Biochemist: The target is pyridoxamine 5'-phosphate oxidase from Microbacteriaceae: MRHGWITTLRRDGSPRTSRVWFVESGGGIWLATAEANRKVADIRRDARSTFAIEGCHGAQAMTASIEPIDSELGVLASFKRDYDGWDAADSAVDGPRVLIRLTPASHVSL

The starting nanobody, numbered sequentially, is: EVQLQASGGGFVQPGGSLRLSCAASGSLSSLFMVGWFRQAPGKEREFVSAINTRYGDISYYADSVKGRFTISRDNSKNTVYLQMNSLRAEDTATYYCAPITRSLDADDVAYWGQGTQVTVSS

Folding the sequences together gives this model.
Amino acid sequence: MRHGWITTLRRDGSPRTSRVWFVESGGGIWLATAEANRKVADIRRDARSTFAIEGCHGAQAMTASIEPIDSELGVLASFKRDYDGWDAADSAVDGPRVLIRLTPASHVSL
Amino acid sequence: EVQLQASGGGFVQPGGSLRLSCAASGSLSSLFMVGWFRQAPGKEREFVSAINTRYGDISYYADSVKGRFTISRDNSKNTVYLQMNSLRAEDTATYYCAPITRSLDADDVAYWGQGTQVTVSS
Repeated sequence: MRHGWITTLRRDGSPRTSRVWFVESGGGIWLATAEANRKVADIRRDARSTFAIEGCHGAQAMTASIEPIDSELGVLASFKRDYDGWDAADSAVDGPRVLIRLTPASHVSL
Repeated sequence: EVQLQASGGGFVQPGGSLRLSCAASGSLSSLFMVGWFRQAPGKEREFVSAINTRYGDISYYADSVKGRFTISRDNSKNTVYLQMNSLRAEDTATYYCAPITRSLDADDVAYWGQGTQVTVSS
């Protein structure tokens, strides 16, 4: 199983960094988490984030969006395939779940 | 809601062994994965080991315990075990078991039960 690091922004603009499971699908990076997780609240407030694949160099600037847990059945299938049969939609332990979609932020010519 | 209770800690000399138990109040197969975590005095809780409790016996280990610790489960007894061999002073910690739902990181554990103390000392 693979991990990445997502950084989201707290209300005061300080970073929150979380180690997460992820899949790559449709040109984006996808996470699954509980809707009540603090990173979901951060993203709903401010879509700016970064993502770094563990074992790879450098974080990349990303735009994050919250998607319904069942909006991408191919993503759920990828989680099941790559994470030992994990049902990323399973709400039994930590309540309703959502997808987080990460797409590269706009290029910046500096 | 399935609750998890860790037990089996104690005092042991370096090089010794202990077996921890994580007893579930309900069916282990209703969970995806159960993990062991530990917290040494003055340190953050850290991942130790995890096992799939629903679909198979695939297990994961922190690098610091690979080859010394073995995780296992018995779903008929709703219990996960951690066999700890070749214990070292740095293994001294309170050990916790918890459901894993989205990462192996201790910061993503939804709640913590009671821990069991392991003390490795000569």

Structural biologist: All the structures and binding effects here come from prediction, not measurement.

Biochemist: Would Y55F make the binder better?

Structural biologist: Probably not; the prediction is worse. Tyr55, in the binder's CDR2 loop, rests against the target's Gly85. Phenylalanine keeps the ring but drops the hydroxyl, which suggests that group matters, although the variant has no reliable bound structure to show why.

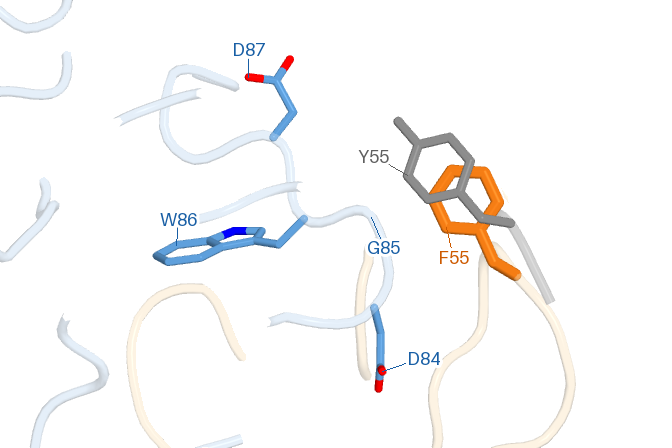
Y55F near target Asp84, Gly85 and Trp86, with the old side chain gray, the new one orange and target residues blue. In every panel, a dashed line is a polar contact in that particular model; a bond that most other predictions lack is treated as absent in the text.

Biochemist: Is F32L expected to raise or lower affinity?

Structural biologist: It is expected to lower it. Phe32 in CDR1 lies against the target's Trp21, Asp84 and Trp86. Leucine may fit those tryptophans less well, but its placement is uncertain.

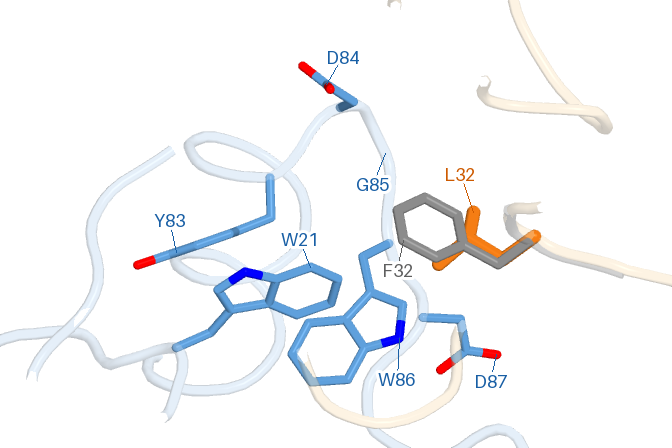
F32L laid onto the earlier design's pose, near target Trp21, Asp84 and Trp86.

Biochemist: Should I expect T101F to boost binding?

Structural biologist: No, expect a decline. Thr101 in CDR3 touches the target's Val93 and hydrogen-bonds to Asp94, while its backbone bonds to target Trp86 and Arg97. No dependable arrangement emerges for phenylalanine, which plausibly suffers from its bulk and missing hydroxyl.

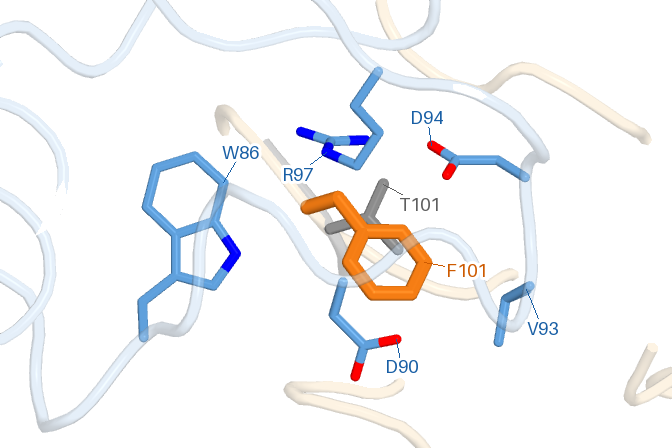
T101F among target Trp86, Val93, Asp94 and Arg97.

Biochemist: How does R54Y affect the bound state?

Structural biologist: It is predicted to destabilise it. Arg54 in CDR2 forms a salt bridge with the target's Asp90, which neutral tyrosine cannot do. That may be the cost, though the variant's binding geometry is unresolved.

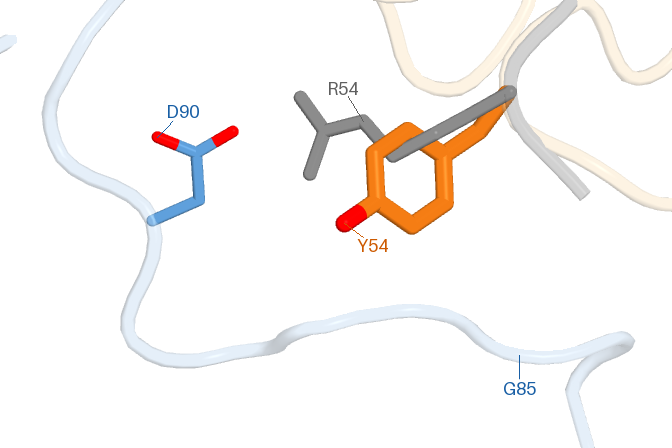
R54Y beside target Gly85 and Asp90.

Biochemist: Would Y111L improve the binder?

Structural biologist: Probably not; it is modelled as worse. Tyr111 in CDR3 only grazes the target's Val93, and the leucine variant cannot be placed with confidence, so the contacts don't explain the decline.

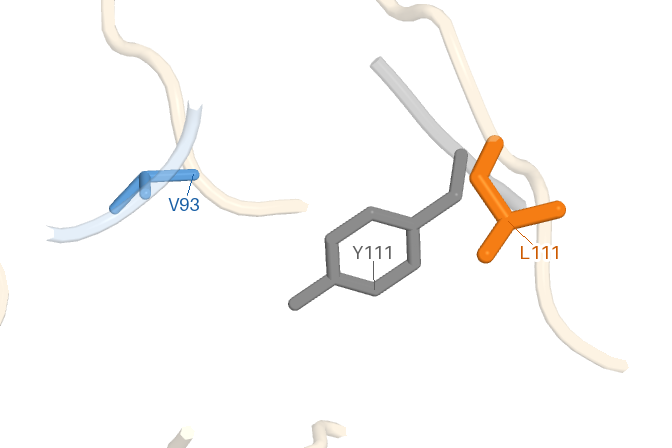
Y111L laid onto the earlier design's pose, near target Val93.

Biochemist: Is R102E expected to enhance or reduce affinity?

Structural biologist: Neither; predicted binding is about the same, so the starting design remains the current lead. Arg102 in CDR3 touches the target's Thr33 and pairs with Asp94, but lies near the target's positive Lys39 and Arg97. Glutamate pairs with Lys39 instead, hydrogen-bonds to Thr33 and links backbones with target Trp21. Binder Phe32 also reaches target Tyr83, while binder Thr101 loses its bond to target Trp86. With both charges present in this patch, reversal seems just to trade partners.

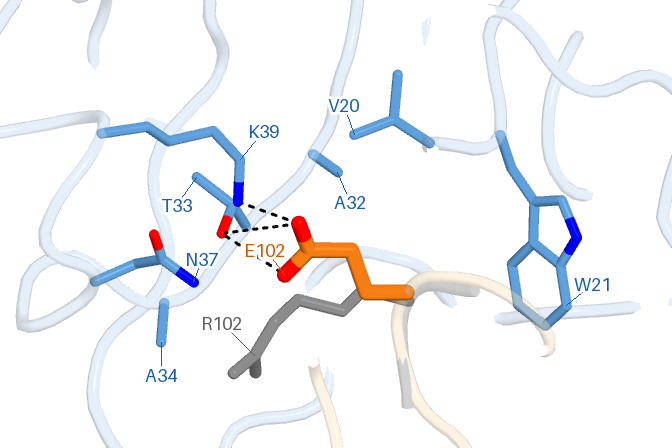
R102E near target Trp21, Thr33 and Lys39.

Biochemist: Should I expect tighter binding from S103E?

Structural biologist: No, expect it to weaken. Ser103 in CDR3 lightly brushes the target's Arg19, Val20 and Trp21. A longer, charged side chain may be hard to accommodate, but there is no trustworthy structure to check that against.

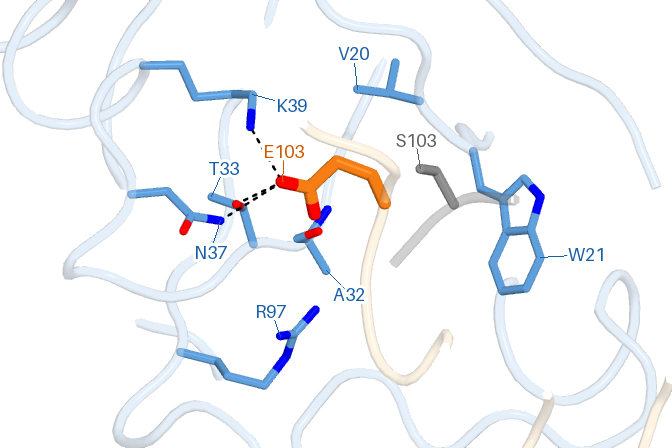
S103E near target Val20, Trp21 and Lys39.

Biochemist: How would you characterise the impact of R102H on the bound state?

Structural biologist: It is predicted to be stabilising, and this variant becomes the current lead. Histidine gives up arginine's salt bridge but hydrogen-bonds to the target's Thr33 and Asp94 and leans on its Trp86. Being compact and mostly neutral, it probably eases repulsion from target Lys39 and Arg97 while keeping polar contacts. Elsewhere, binder Asp108 gains a hydrogen bond to target Asn37, and binder Leu104 leaves target His3.

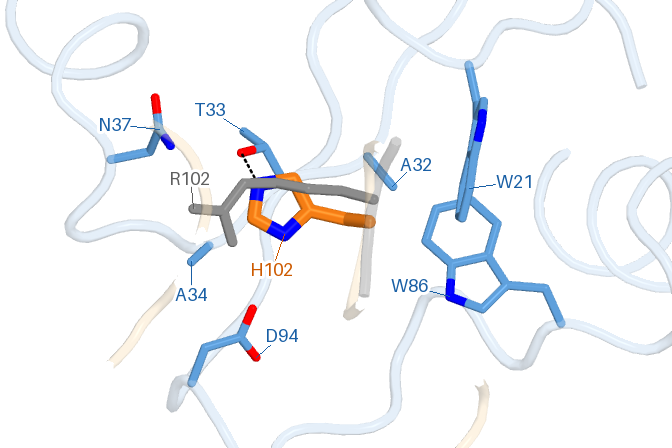
R102H near target Thr33, Trp86 and Asp94.

Biochemist: Would adding F32I make the binder better?

Structural biologist: Probably, yes; the prediction improves, and the mutation is kept. The binder's Ile32 retains phenylalanine's contacts with target Trp21 and Trp86 and adds Met1. Binder Met33 and Tyr60 gain contacts with target Met1 and His3, respectively, and binder Thr101 gains a backbone bond to target Arg97. Meanwhile, CDR2 loses the Arg54 salt bridge and the packing of Tyr55 and Ile58. Since leucine fares worse, shape may matter more than greasiness, although that variant also lacks R102H.

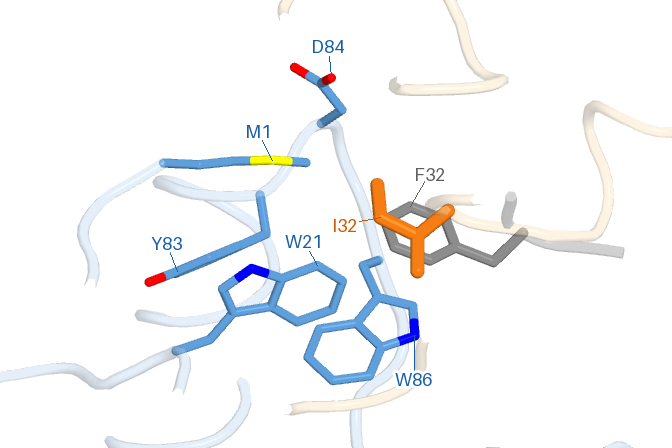
F32I among target Met1, Trp21 and Trp86.

Biochemist: Is G56S expected to be affinity-enhancing or affinity-reducing?

Structural biologist: It is expected to be enhancing, and joins the current lead. Gly56 in CDR2 hardly reaches the target's Asp84, whereas serine hydrogen-bonds to it through both backbone and side chain. A small hydroxyl donor is a natural partner for a carboxylate, which likely explains the gain.

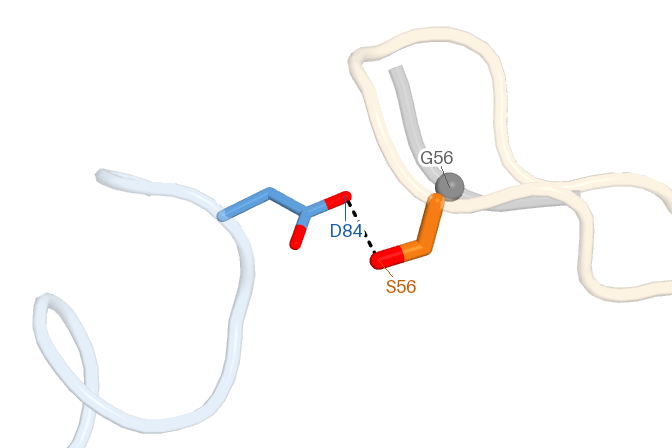
G56S beside target Asp84.

Biochemist: Should I expect N52S to boost binding?

Structural biologist: Yes, a boost is predicted, and it is carried forward. Asn52 in CDR2 hydrogen-bonds to the target's Asp84; serine sits against target Met1 instead. Binder Ile32 now touches Asp84, and binder Tyr60 bonds to the Met1 backbone, although binder Met33 loses touch with Met1. The shorter side chain may let its neighbours settle more closely, outweighing the lost bond.

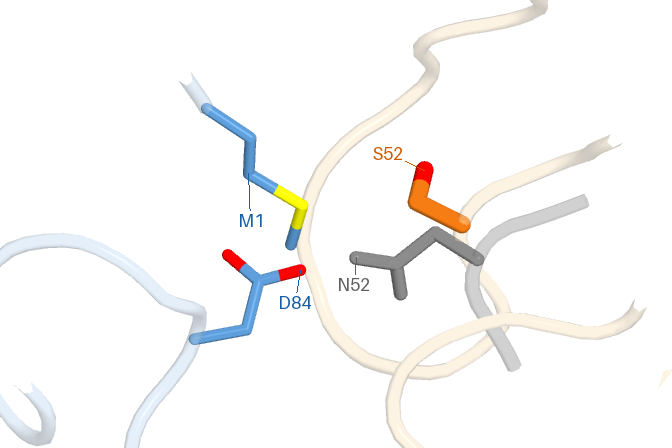
N52S near target Met1 and Asp84.

Biochemist: What does D105Y do to the bound state?

Structural biologist: It is computed to destabilise it. Asp105 in CDR3 touches the target's Ser18 and hydrogen-bonds to the backbone of its Arg19. Tyrosine spreads over target Thr17, Ser18 and Arg19 but loses that bond. Broader contact apparently fails to replace a well-placed polar interaction.

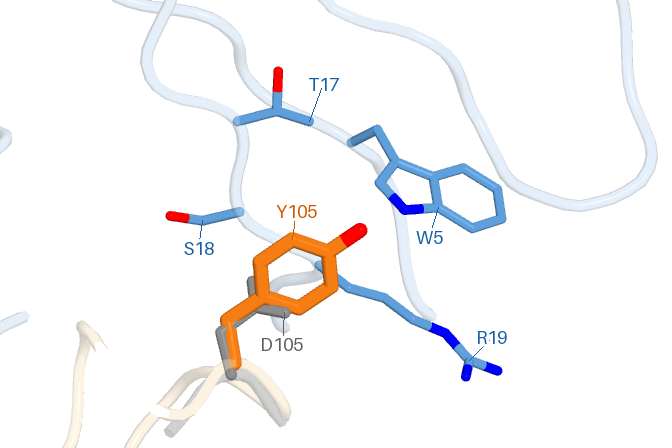
D105Y along target Thr17, Ser18 and Arg19.

Biochemist: Would S56D be an improvement?

Structural biologist: Probably not; the prediction is far worse. The binder's Asp56 keeps the backbone bond to target Asp84, but replaces serine's hydroxyl bond with a negative charge next to another. Repulsion is the likely culprit, and binder Ile32 also loses contact with Asp84.

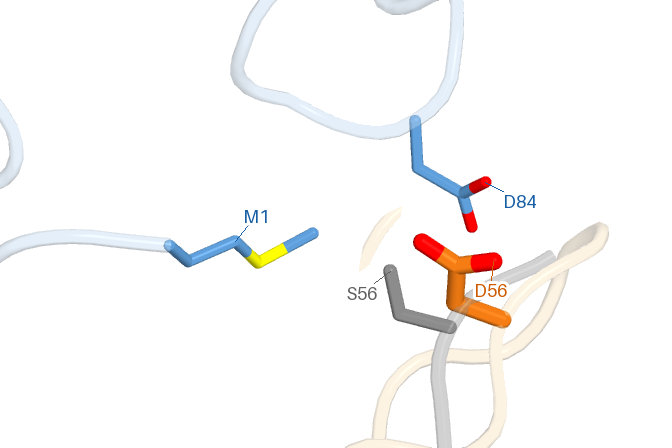
S56D near target Met1 and Asp84.

Biochemist: Is L104F expected to raise or lower affinity?

Structural biologist: It is expected to lower it sharply. Like Leu104 in CDR3, phenylalanine lies against the target's His3 and Arg19 and shares a backbone hydrogen bond with Arg19. Binder Asp107 gains contact with target Arg38, while binder Tyr111 slips off target Val93. The larger ring might shift the loop, but the contacts don't explain so large a drop.

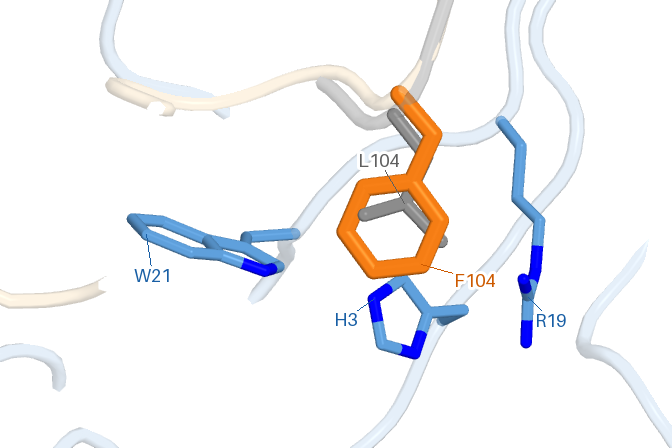
L104F near target His3, Arg19 and Trp21.

Biochemist: Should I expect H102N to strengthen binding?

Structural biologist: No, expect a steep decline. Asparagine preserves the hydrogen bonds to target Trp21 and Thr33, but not the one that binder His102 makes to target Lys39 in the current lead. Binder Ser103 and Asp108 lose their respective bonds to target Arg19 and Ser18, although Ser103 gains contact with target Val20. Binder Tyr111 again leaves target Val93. The histidine ring may help position the whole loop.

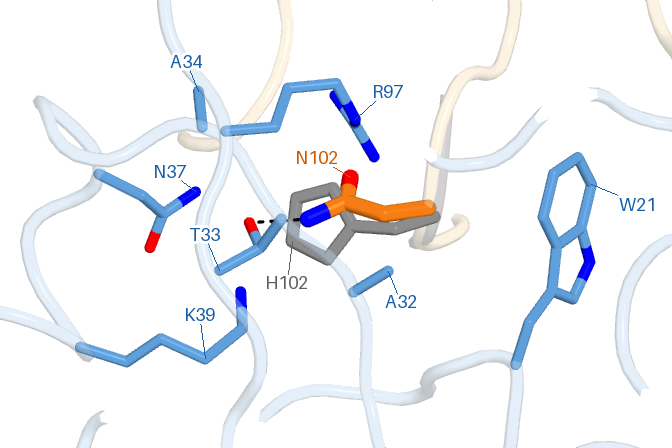
H102N near target Trp21, Thr33 and Lys39.

Biochemist: How would you characterise the effect of S56G on the complex?

Structural biologist: It is predicted to be strongly destabilising. Returning to glycine removes both of serine's bonds to the target's Asp84 and leaves no lasting contact. Binder Ile32 shifts from Asp84 to target Tyr83, and binder Met33 regains target Met1. Glycine's flexibility may be why even the backbone bond goes.

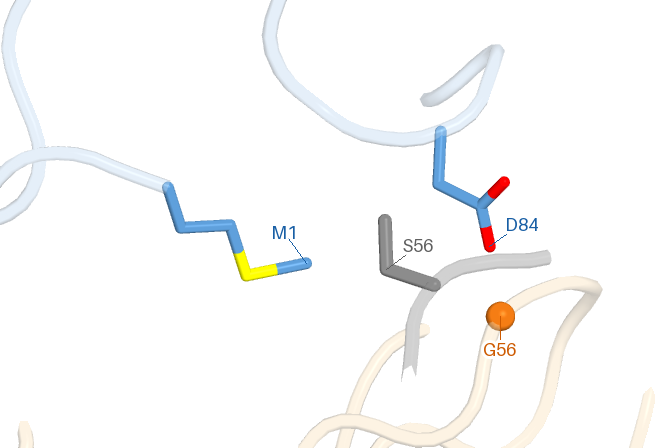
S56G near target Met1 and Asp84.

Biochemist: Would S56A make the binder better?

Structural biologist: Probably not; it is modelled as worse. Alanine touches the target's Asp84 and keeps the backbone bond, but the hydroxyl bond is gone, and binder Arg54 stops resting on Asp84. The penalty is milder than with glycine or aspartate, suggesting that a small neutral side chain helps and a hydroxyl helps further.

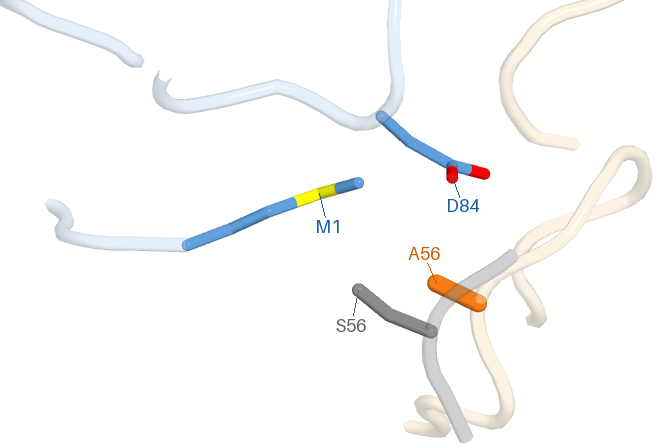
S56A near target Met1 and Asp84.

Biochemist: Which design comes out best overall?

Structural biologist: The one carrying F32I, N52S, G56S and R102H, predicted to bind far better than the start: EVQLQASGGGFVQPGGSLRLSCAASGSLSSLIMVGWFRQAPGKEREFVSAISTRYSDISYYADSVKGRFTISRDNSKNTVYLQMNSLRAEDTATYYCAPITHSLDADDVAYWGQGTQVTVSS

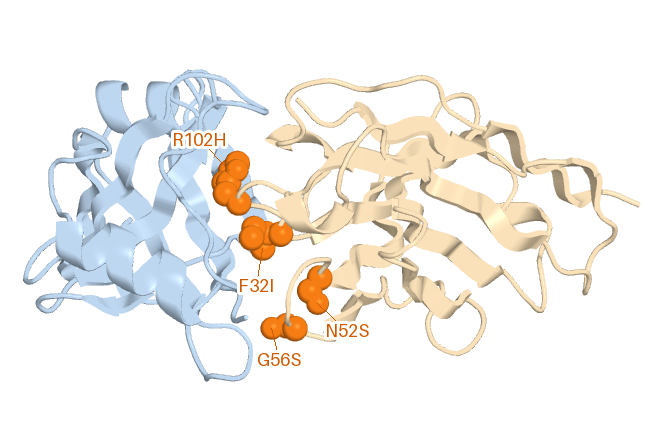
The whole final complex, with the target pale blue, the binder pale orange and the mutated side chains as orange spheres.

Biochemist: So what does this target want from a binder?

Structural biologist: The predictions favour compact side chains with well-placed hydrogen bonds. In CDR1, they prefer branched, hydrophobic Ile32 against the target's Met1, Trp21 and Trp86. In CDR2, they prefer a small Ser52 and a hydroxyl at position 56, which joins binder Arg54 and Tyr55 in holding target Asp84.

In CDR3, they favour Thr101 bonding to target Asp94, histidine at 102 for target Thr33 and Lys39, and Leu104 and Asp105 along target Arg19. Binder Asp108 supplies a salt bridge to Lys39, though no variant tests it.

They argue against large aromatics at binder positions 101, 104 and 105, acids at 56 and 103, glycine or alanine at 56, and asparagine at 102. They also favour leaving the binder's Arg54, Tyr55 and Tyr111 in place, though each is tested with only one replacement.